Mutational analysis of an antibody Fv modelled against a bacterial AsnC/Lrp protein

The target is a bacterial protein containing the ligand-binding domain of the AsnC/Lrp transcription regulators: MIGLILLRLEAGKEEAVLAKIKDIKGVNKVQAVFGRWDLVATVEAQDLNALTSLVIKNIRAIDGVSATETLVSTAL

The starting Fv is: VH: QVQLVQSGAEVKKPGASVKVSCKAFGYTFTDYIIHWVRQAPGQGLEWVGWIDPEKDTTKYAQKFQGRVTMTRDTSISTAYMELSRLRSDDTAVYYCARAGDKDFLEYLDVWGQGTMVTVSS VL: DIQMTQSPSSVSASVGDRVTIACRASQDINDYLNWYQQRPGKAPQLLIYAADSLESGVPSRFSGSGSGTDFTLTINSLQPEDFATYYCQQSLTIRLTFGGGTKLEIK

Folding the sequences together gives this model.
């Protein structure tokens, strides 16, 4: 199961967050973006519960993350 | 059954500290984040912060930064909130609440009964 | 921080009435909006999560709607136990914020 995690960061925390998020198991890639969000992380997890736990307990807990939104990938 | 049981009411003088406990029952304590929310008499709900009992990591509301400390003891499935340098406007009921794990958002699905903290001279 | 504004601050109604309560966020929070009921002298209880999802055990007379910035809680056919205070709460940000509450009183 693939999720796209949109992250908003606290000012000055970009490099620290990027370093921590890349080390989380299941995070396949992280891209910097412009606009309302600062980063997009592509995350692989076994199921919806595992993805939810990874977002809430691992990603949202990183010092410097101020907001997140999760998009679950669909096959088109 | 899942429940959170809090310590009893406290009466404090201005300048003191208070430490409220929140003991978890009926679930794996370290799997869920614990939030603290307070309510002054006749007022609404105010978020104080959260603790991840697994990682011992915390986040506090800005107005409490520097005055609040959240801790836990995983051996007895208990979370704690300590508020220092109390003043009369800290008089409130303090709730602990467990964050649910559905739909990628923090919602508070189980609440403690509340602990009244009265700060008076 | 995201500001949450509830309206009205209070409402009087009779058993059997339909009531709507509004909640507005200061910025787009998608559907990251929860509703709580607090009966007098009791802890809050979760009613609705993710804007429109009923928590287990919540009667079907409760419904939530909205997305983005404007949200509504609707109670159809009020029962005596529904006279309480209702709070919305956003969870888009790590630091949660609550609305000011809407007190529902018996007329």

The site spans a helical face of the target, from Leu48 to Arg60, and the strand from Ser66 to Thr70, with Arg8, Glu10 and Arg36 at the rim. VH mainly covers the helix and VL the strand. Numbering is sequential along each chain, and residues without a VH or VL label belong to the target. All structures and changes in binding are computed rather than measured.

VL Thr93Ile, in CDR-L3, is predicted to be highly damaging relative to the starting Fv, which is the initial template. The threonine's backbone hydrogen-bonds to Arg60, whereas the variant cannot be placed reliably on the target. Isoleucine keeps the branched shape, so its greater bulk or lack of polarity may be responsible.

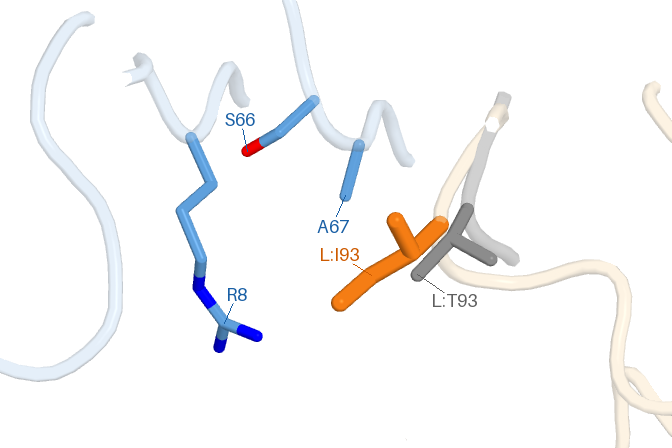
VL Thr93Ile, with the old side chain in gray, the new one in orange, and target Arg8, Ser66 and Ala67 in blue. Only one of the repeated predictions is pictured each time, with dashes for its possible hydrogen bonds; a bond that most other predictions lack is treated as absent in the text.

VH Phe104Met scores far below the template. This CDR-H3 phenylalanine lies against Leu48, Leu51, Thr52, Thr70 and Val72, and methionine reaches all but Val72. A flexible chain may fit this largely nonpolar patch less well, although so small a change in contacts hardly explains the penalty.

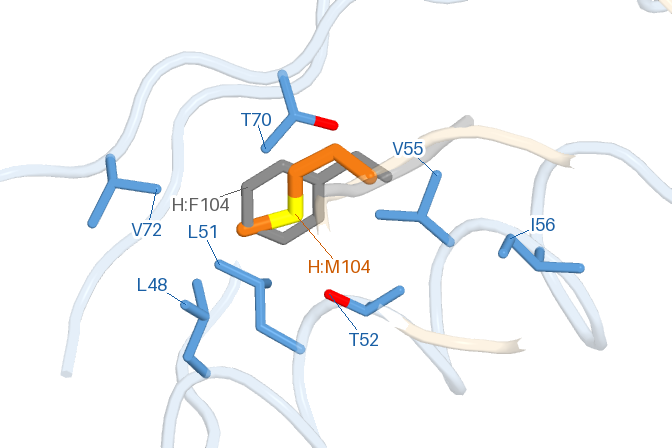
VH Phe104Met among target Leu48, Leu51, Thr52, Thr70 and Val72.

VL Asp28Trp is computed to be strongly unfavorable. The CDR-L1 aspartate bonds to Arg36 through its main chain, and no dependable complex emerges with tryptophan. A large neutral ring probably suits the neighborhood of this arginine less well than a small acid.

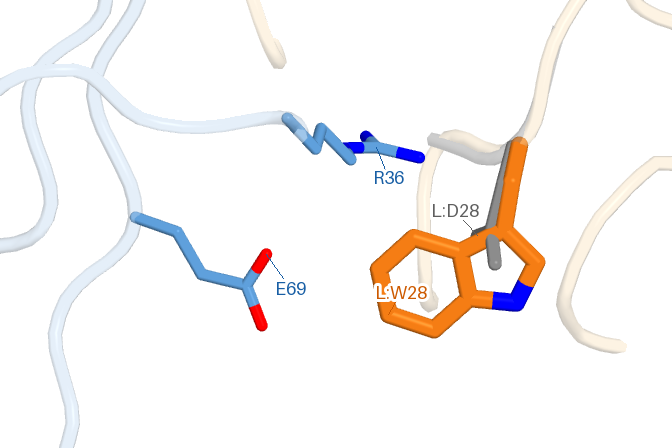
VL Asp28Trp, overlaid on the template's pose, beside target Arg36 and Glu69.

VH Lys55Asp gives a much poorer predicted binder. The lysine donates a hydrogen bond to the backbone of Lys57, while the variant's binding mode is uncertain. Aspartate cannot supply that bond, and another negative charge near VH Asp52 and VH Glu54 may unsettle CDR-H2.

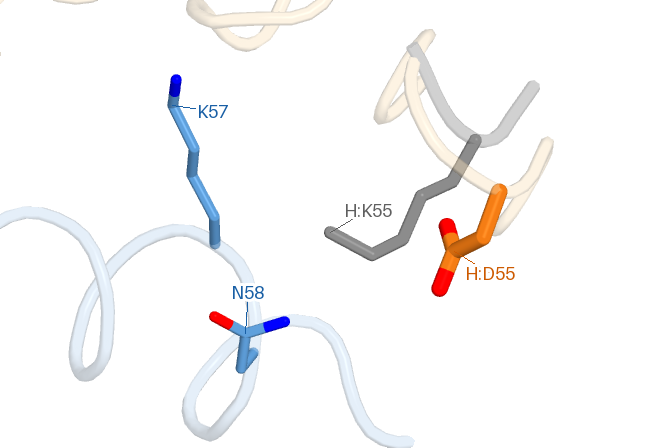
VH Lys55Asp near target Lys57 and Asn58.

VL Leu92Thr scores far below the template. The leucine's main chain bonds to Arg60 and pairs with the backbone of Thr68, but the variant has no well-defined placement. A β-branched residue could distort this stretch of CDR-L3.

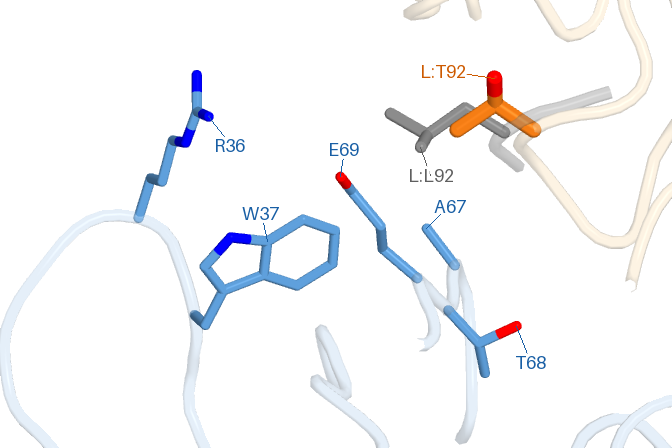
VL Leu92Thr with target Arg36, Trp37, Ala67, Thr68 and Glu69.

VH Asp103Asn/Phe104Ser is predicted to be severely damaging. The asparagine, like the aspartate, only grazes the target. Serine touches Val55 and hydrogen-bonds to Thr70 but gives up the ring's broad packing, and the links from VH Lys55 to Lys57 and VH Lys59 to Glu10 disappear. The cost cannot be assigned to either mutation alone.

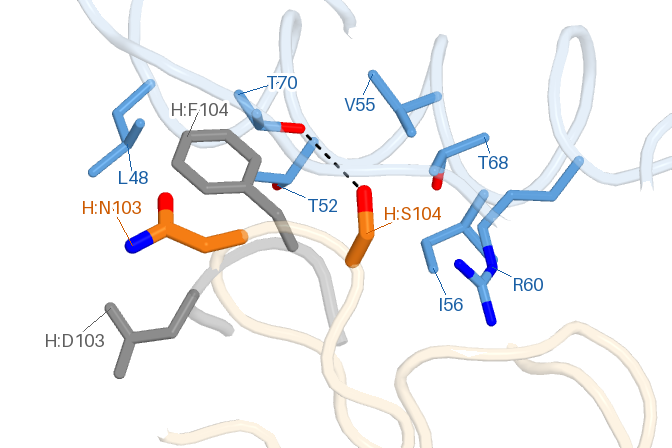
VH Asp103Asn/Phe104Ser facing target Leu48, Thr52, Val55 and Thr70.

VH Asp101Glu/VL Thr93Leu is computed to be very unfavorable. In the template, the aspartate brushes Thr52 and the threonine's backbone bonds to Arg60; the variant's contacts cannot be established. The result echoes the earlier hydrophobic replacement of VL Thr93, though the glutamate may also contribute.

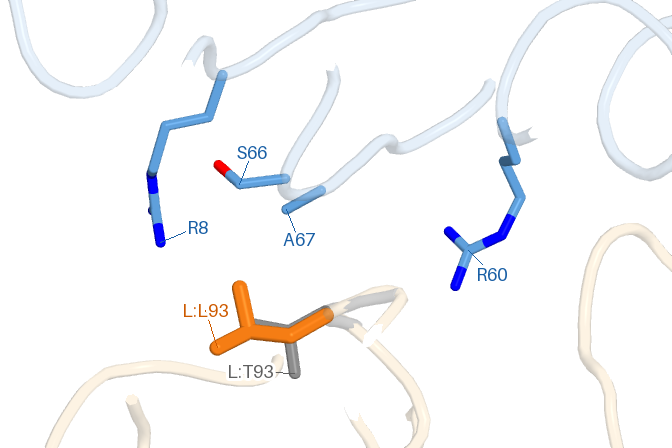
VL Thr93Leu near target Arg8, Arg60, Ser66 and Ala67.

VL Ile94Val is a better predicted binder and becomes the template. Valine retains the packing against Arg60, Val65 and Ser66 and the main-chain hydrogen bond with Ser66, while VH Asp101 now rests against Thr52. Removing one carbon may let the Fv seat more closely.

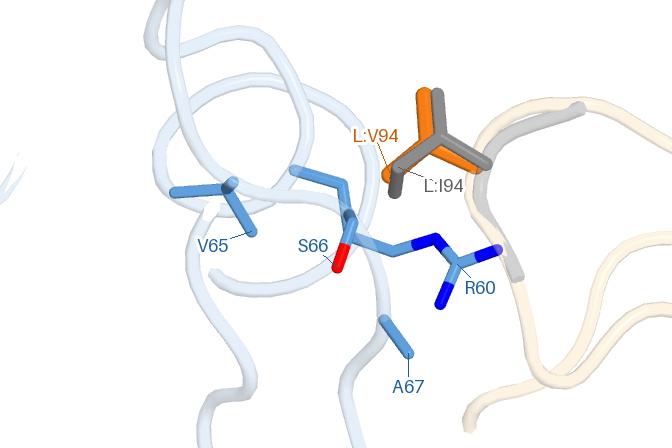
VL Ile94Val against target Arg60, Val65, Ser66 and Ala67.

VL Gln27Trp/Val94Ser scores far below this template. The glutamine hydrogen-bonds to Arg8 and the valine packs beside the target strand, but the variant yields no trustworthy complex. Either a bulky ring in place of the amide or the loss of valine's nonpolar surface could account for this.

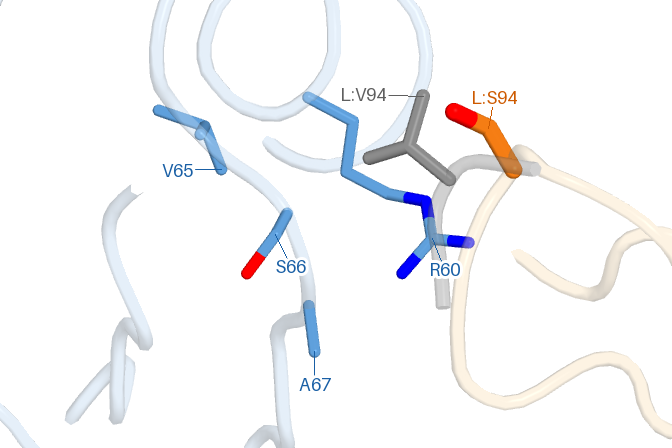
VL Val94Ser, overlaid on the template's pose, with target Arg60, Val65 and Ser66.

VH Phe104Gly is computed to be unfavorable. The ring's packing gives way to a backbone hydrogen bond with Thr52, and VH Ile33 and VH Glu54 gain packing against Lys57. These contacts appear to repay only part of the loss.

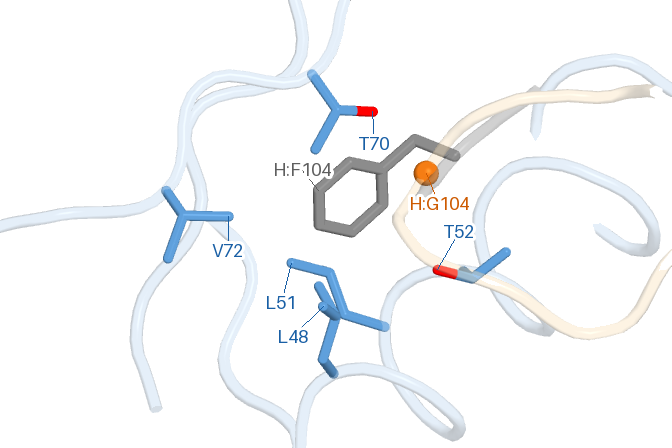
VH Phe104Gly beside target Leu48, Leu51, Thr52, Thr70 and Val72.

VH Lys102Tyr/VL Val94Gly is a far poorer predicted binder. The lysine makes only marginal contact with Thr52, whereas the valine sits against Arg60, Val65 and Ser66. The variant's position is unresolved. Glycine plausibly removes packing and loosens CDR-L3, but an effect of the tyrosine cannot be excluded.

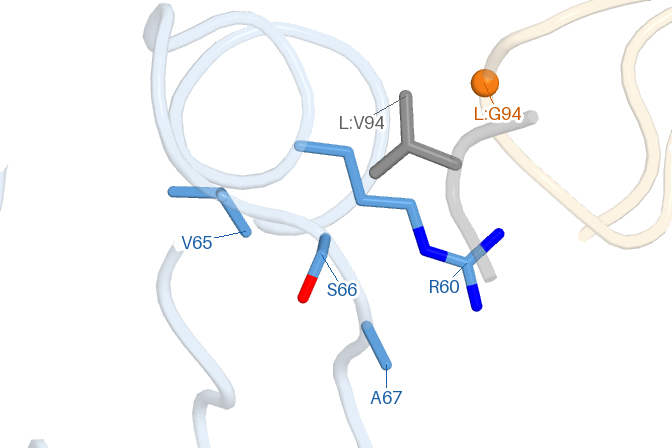
VL Val94Gly near target Arg60, Val65, Ser66 and Ala67.

VH Asp101Tyr is predicted to be advantageous and joins VL Ile94Val in the template. Where aspartate meets only Thr52, tyrosine lies along Thr52, Ser53, Ile56 and Lys57. Elsewhere, VH Lys59 gains a salt bridge to Asp63 and VH Phe104 a backbone bond to Thr52, while VH Glu106 loses its packing against Ile56 and VL Leu92 against Trp37. The benefit likely comes from the ring covering successive turns of the helix.

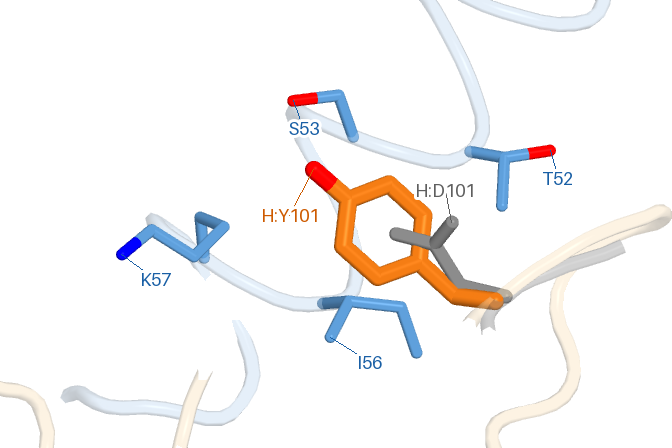
VH Asp101Tyr alongside target Thr52, Ser53, Ile56 and Lys57.

VH Glu106Met is computed to be strongly unfavorable. In the current template, the glutamate forms a salt bridge with Arg60; methionine merely skims Ile56. VH Lys55 and VH Tyr101 also lose contacts with Lys57, although VL Asp28 gains a salt bridge to Arg36. Leaving Arg60 without its countercharge is a likely cause.

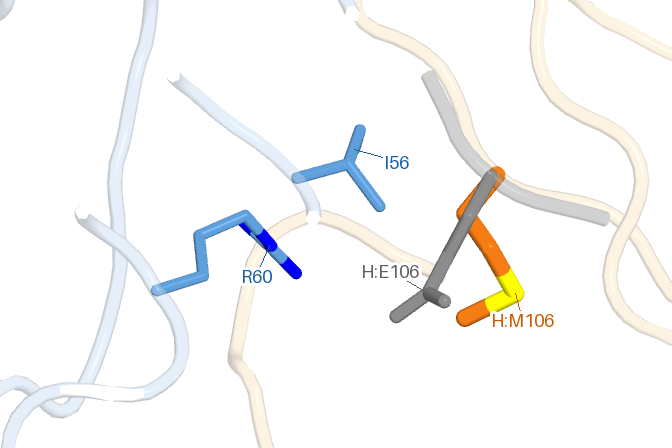
VH Glu106Met with target Ile56 and Arg60.

VL Thr93Asp is predicted to be tolerated, with no clear gain, and is not retained. Threonine bonds to Arg60 through its backbone and lies against Ala67, while aspartate only lightly contacts these residues and Ser66. The salt bridge from VL Arg95 to Glu10 and the packing of VL Val94 against Val65 are lost, but VH Glu106 regains Ile56. Set beside isoleucine and leucine on the starting template, this suggests a preference for small polar residues.

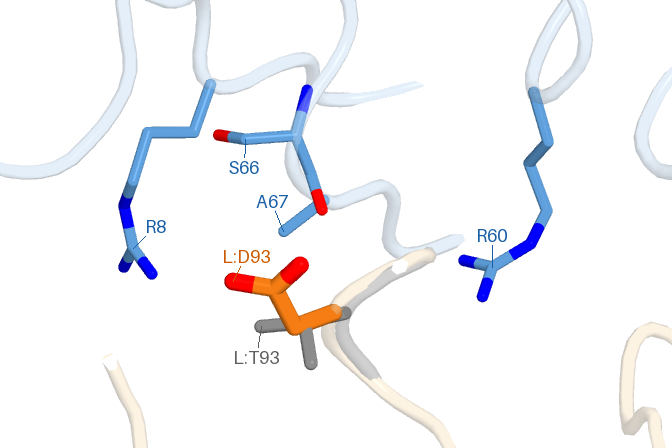
VL Thr93Asp near target Arg8, Arg60, Ser66 and Ala67.

VL Ser53Thr/Thr93Asp scores about level with the template, which stays unchanged. Neither serine nor threonine at the CDR-L2 position engages the target consistently, and the aspartate again makes only glancing contacts. Hydrogen bonds from VL Tyr32 and VL Leu92 to the strand drop out, perhaps offset by added CDR-H3 packing against Val55 and Ile56.

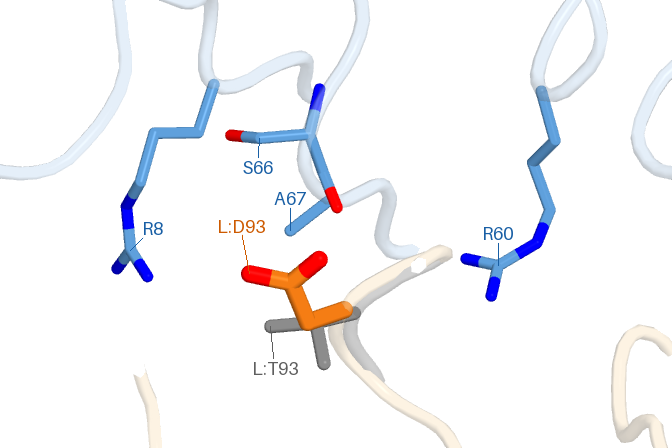
VL Thr93Asp in the double variant, with target Arg8, Arg60, Ser66 and Ala67.

VH Phe104Gly, now made in the presence of VH Tyr101, is computed to be roughly neutral and is not adopted. Glycine sheds the ring's packing but keeps the backbone bond to Thr52. VH Tyr101 adds a hydrogen bond to Ser53, VH Asp103 meets Leu48 and VH Ile33 meets Ile56, while VH Lys55 and VH Lys59 lose their polar links. The tyrosine's hold on the helix may be what makes the phenylalanine dispensable.

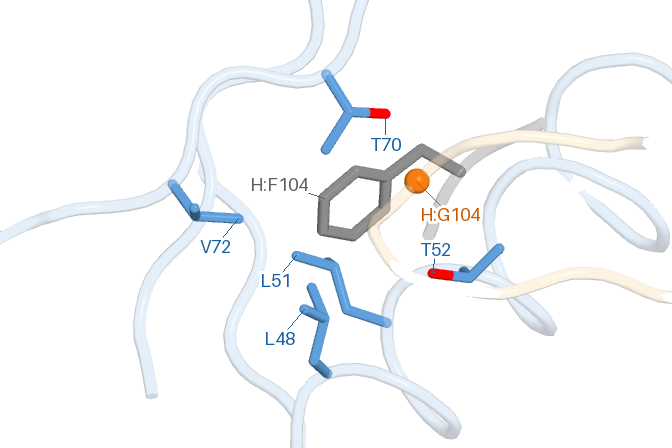
VH Phe104Gly with target Leu48, Leu51, Thr52, Thr70 and Val72.

VH Phe104Gly/Leu105Tyr scores above the template and replaces it. Glycine again retains only the bond to Thr52, and the same lysine links are lost. The leucine grazes Thr52 and Ile56, and its replacement just Thr52, but new packing joins VH Tyr101 to Asn49, VH Asp103 to Leu48 and VH Asp52 to Lys57. Since glycine alone is neutral, VH Leu105Tyr appears to supply the gain in this setting. Its own contacts do not explain why; it may act by shaping the loop.

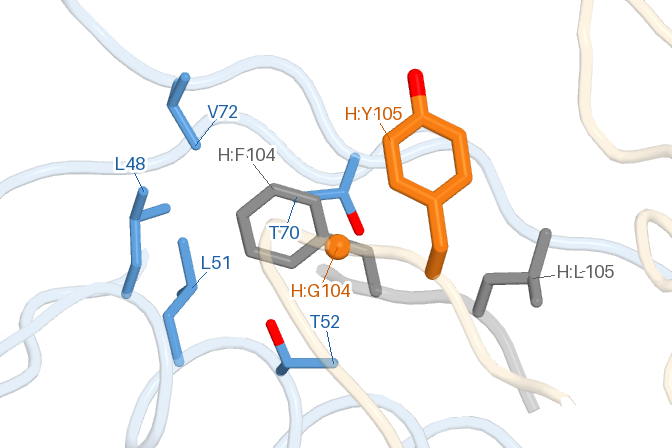
VH Phe104Gly/Leu105Tyr facing target Leu48, Leu51, Thr52, Thr70 and Val72.

The best design combines VH Asp101Tyr/Phe104Gly/Leu105Tyr with VL Ile94Val, has a confidently modelled interface, and is a far better predicted binder than the starting Fv: VH: QVQLVQSGAEVKKPGASVKVSCKAFGYTFTDYIIHWVRQAPGQGLEWVGWIDPEKDTTKYAQKFQGRVTMTRDTSISTAYMELSRLRSDDTAVYYCARAGYKDGYEYLDVWGQGTMVTVSS VL: DIQMTQSPSSVSASVGDRVTIACRASQDINDYLNWYQQRPGKAPQLLIYAADSLESGVPSRFSGSGSGTDFTLTINSLQPEDFATYYCQQSLTVRLTFGGGTKLEIK

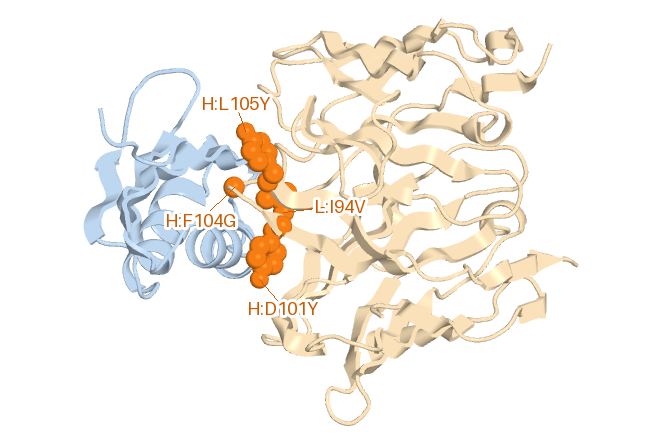
The final complex, with the target in pale blue, the Fv in pale orange, and side chains that differ from the start as orange spheres.

On the helical face, the predictions favor tyrosine at VH 101, lying from Asn49 to Ile56, and acidic partners for the target's basic residues: VH Asp52 and VH Glu54 at Lys57, and VH Glu106 near Arg60. Phenylalanine is the best of the residues tried at VH 104 until VH Tyr101 is present, after which glycine paired with VH Tyr105 is preferred. A mutation rejected on one template can therefore merit retesting on another.

Along the strand, they favor a CDR-L3 whose backbone bonds to Arg60, Ser66 and Thr68, with leucine at VL 92, a small polar residue at VL 93 and a compact hydrophobic valine at VL 94. At the rim they keep VL Gln27 by Arg8 and VL Asp28 by Arg36. They argue against tryptophan at VL 28, threonine at VL 92, larger hydrophobic residues at VL 93, charge reversal at VH 55 and methionine at VH 104 or VH 106. Serine at VH 104 and serine or glycine at VL 94 also look unfavorable, though that evidence comes only from double variants.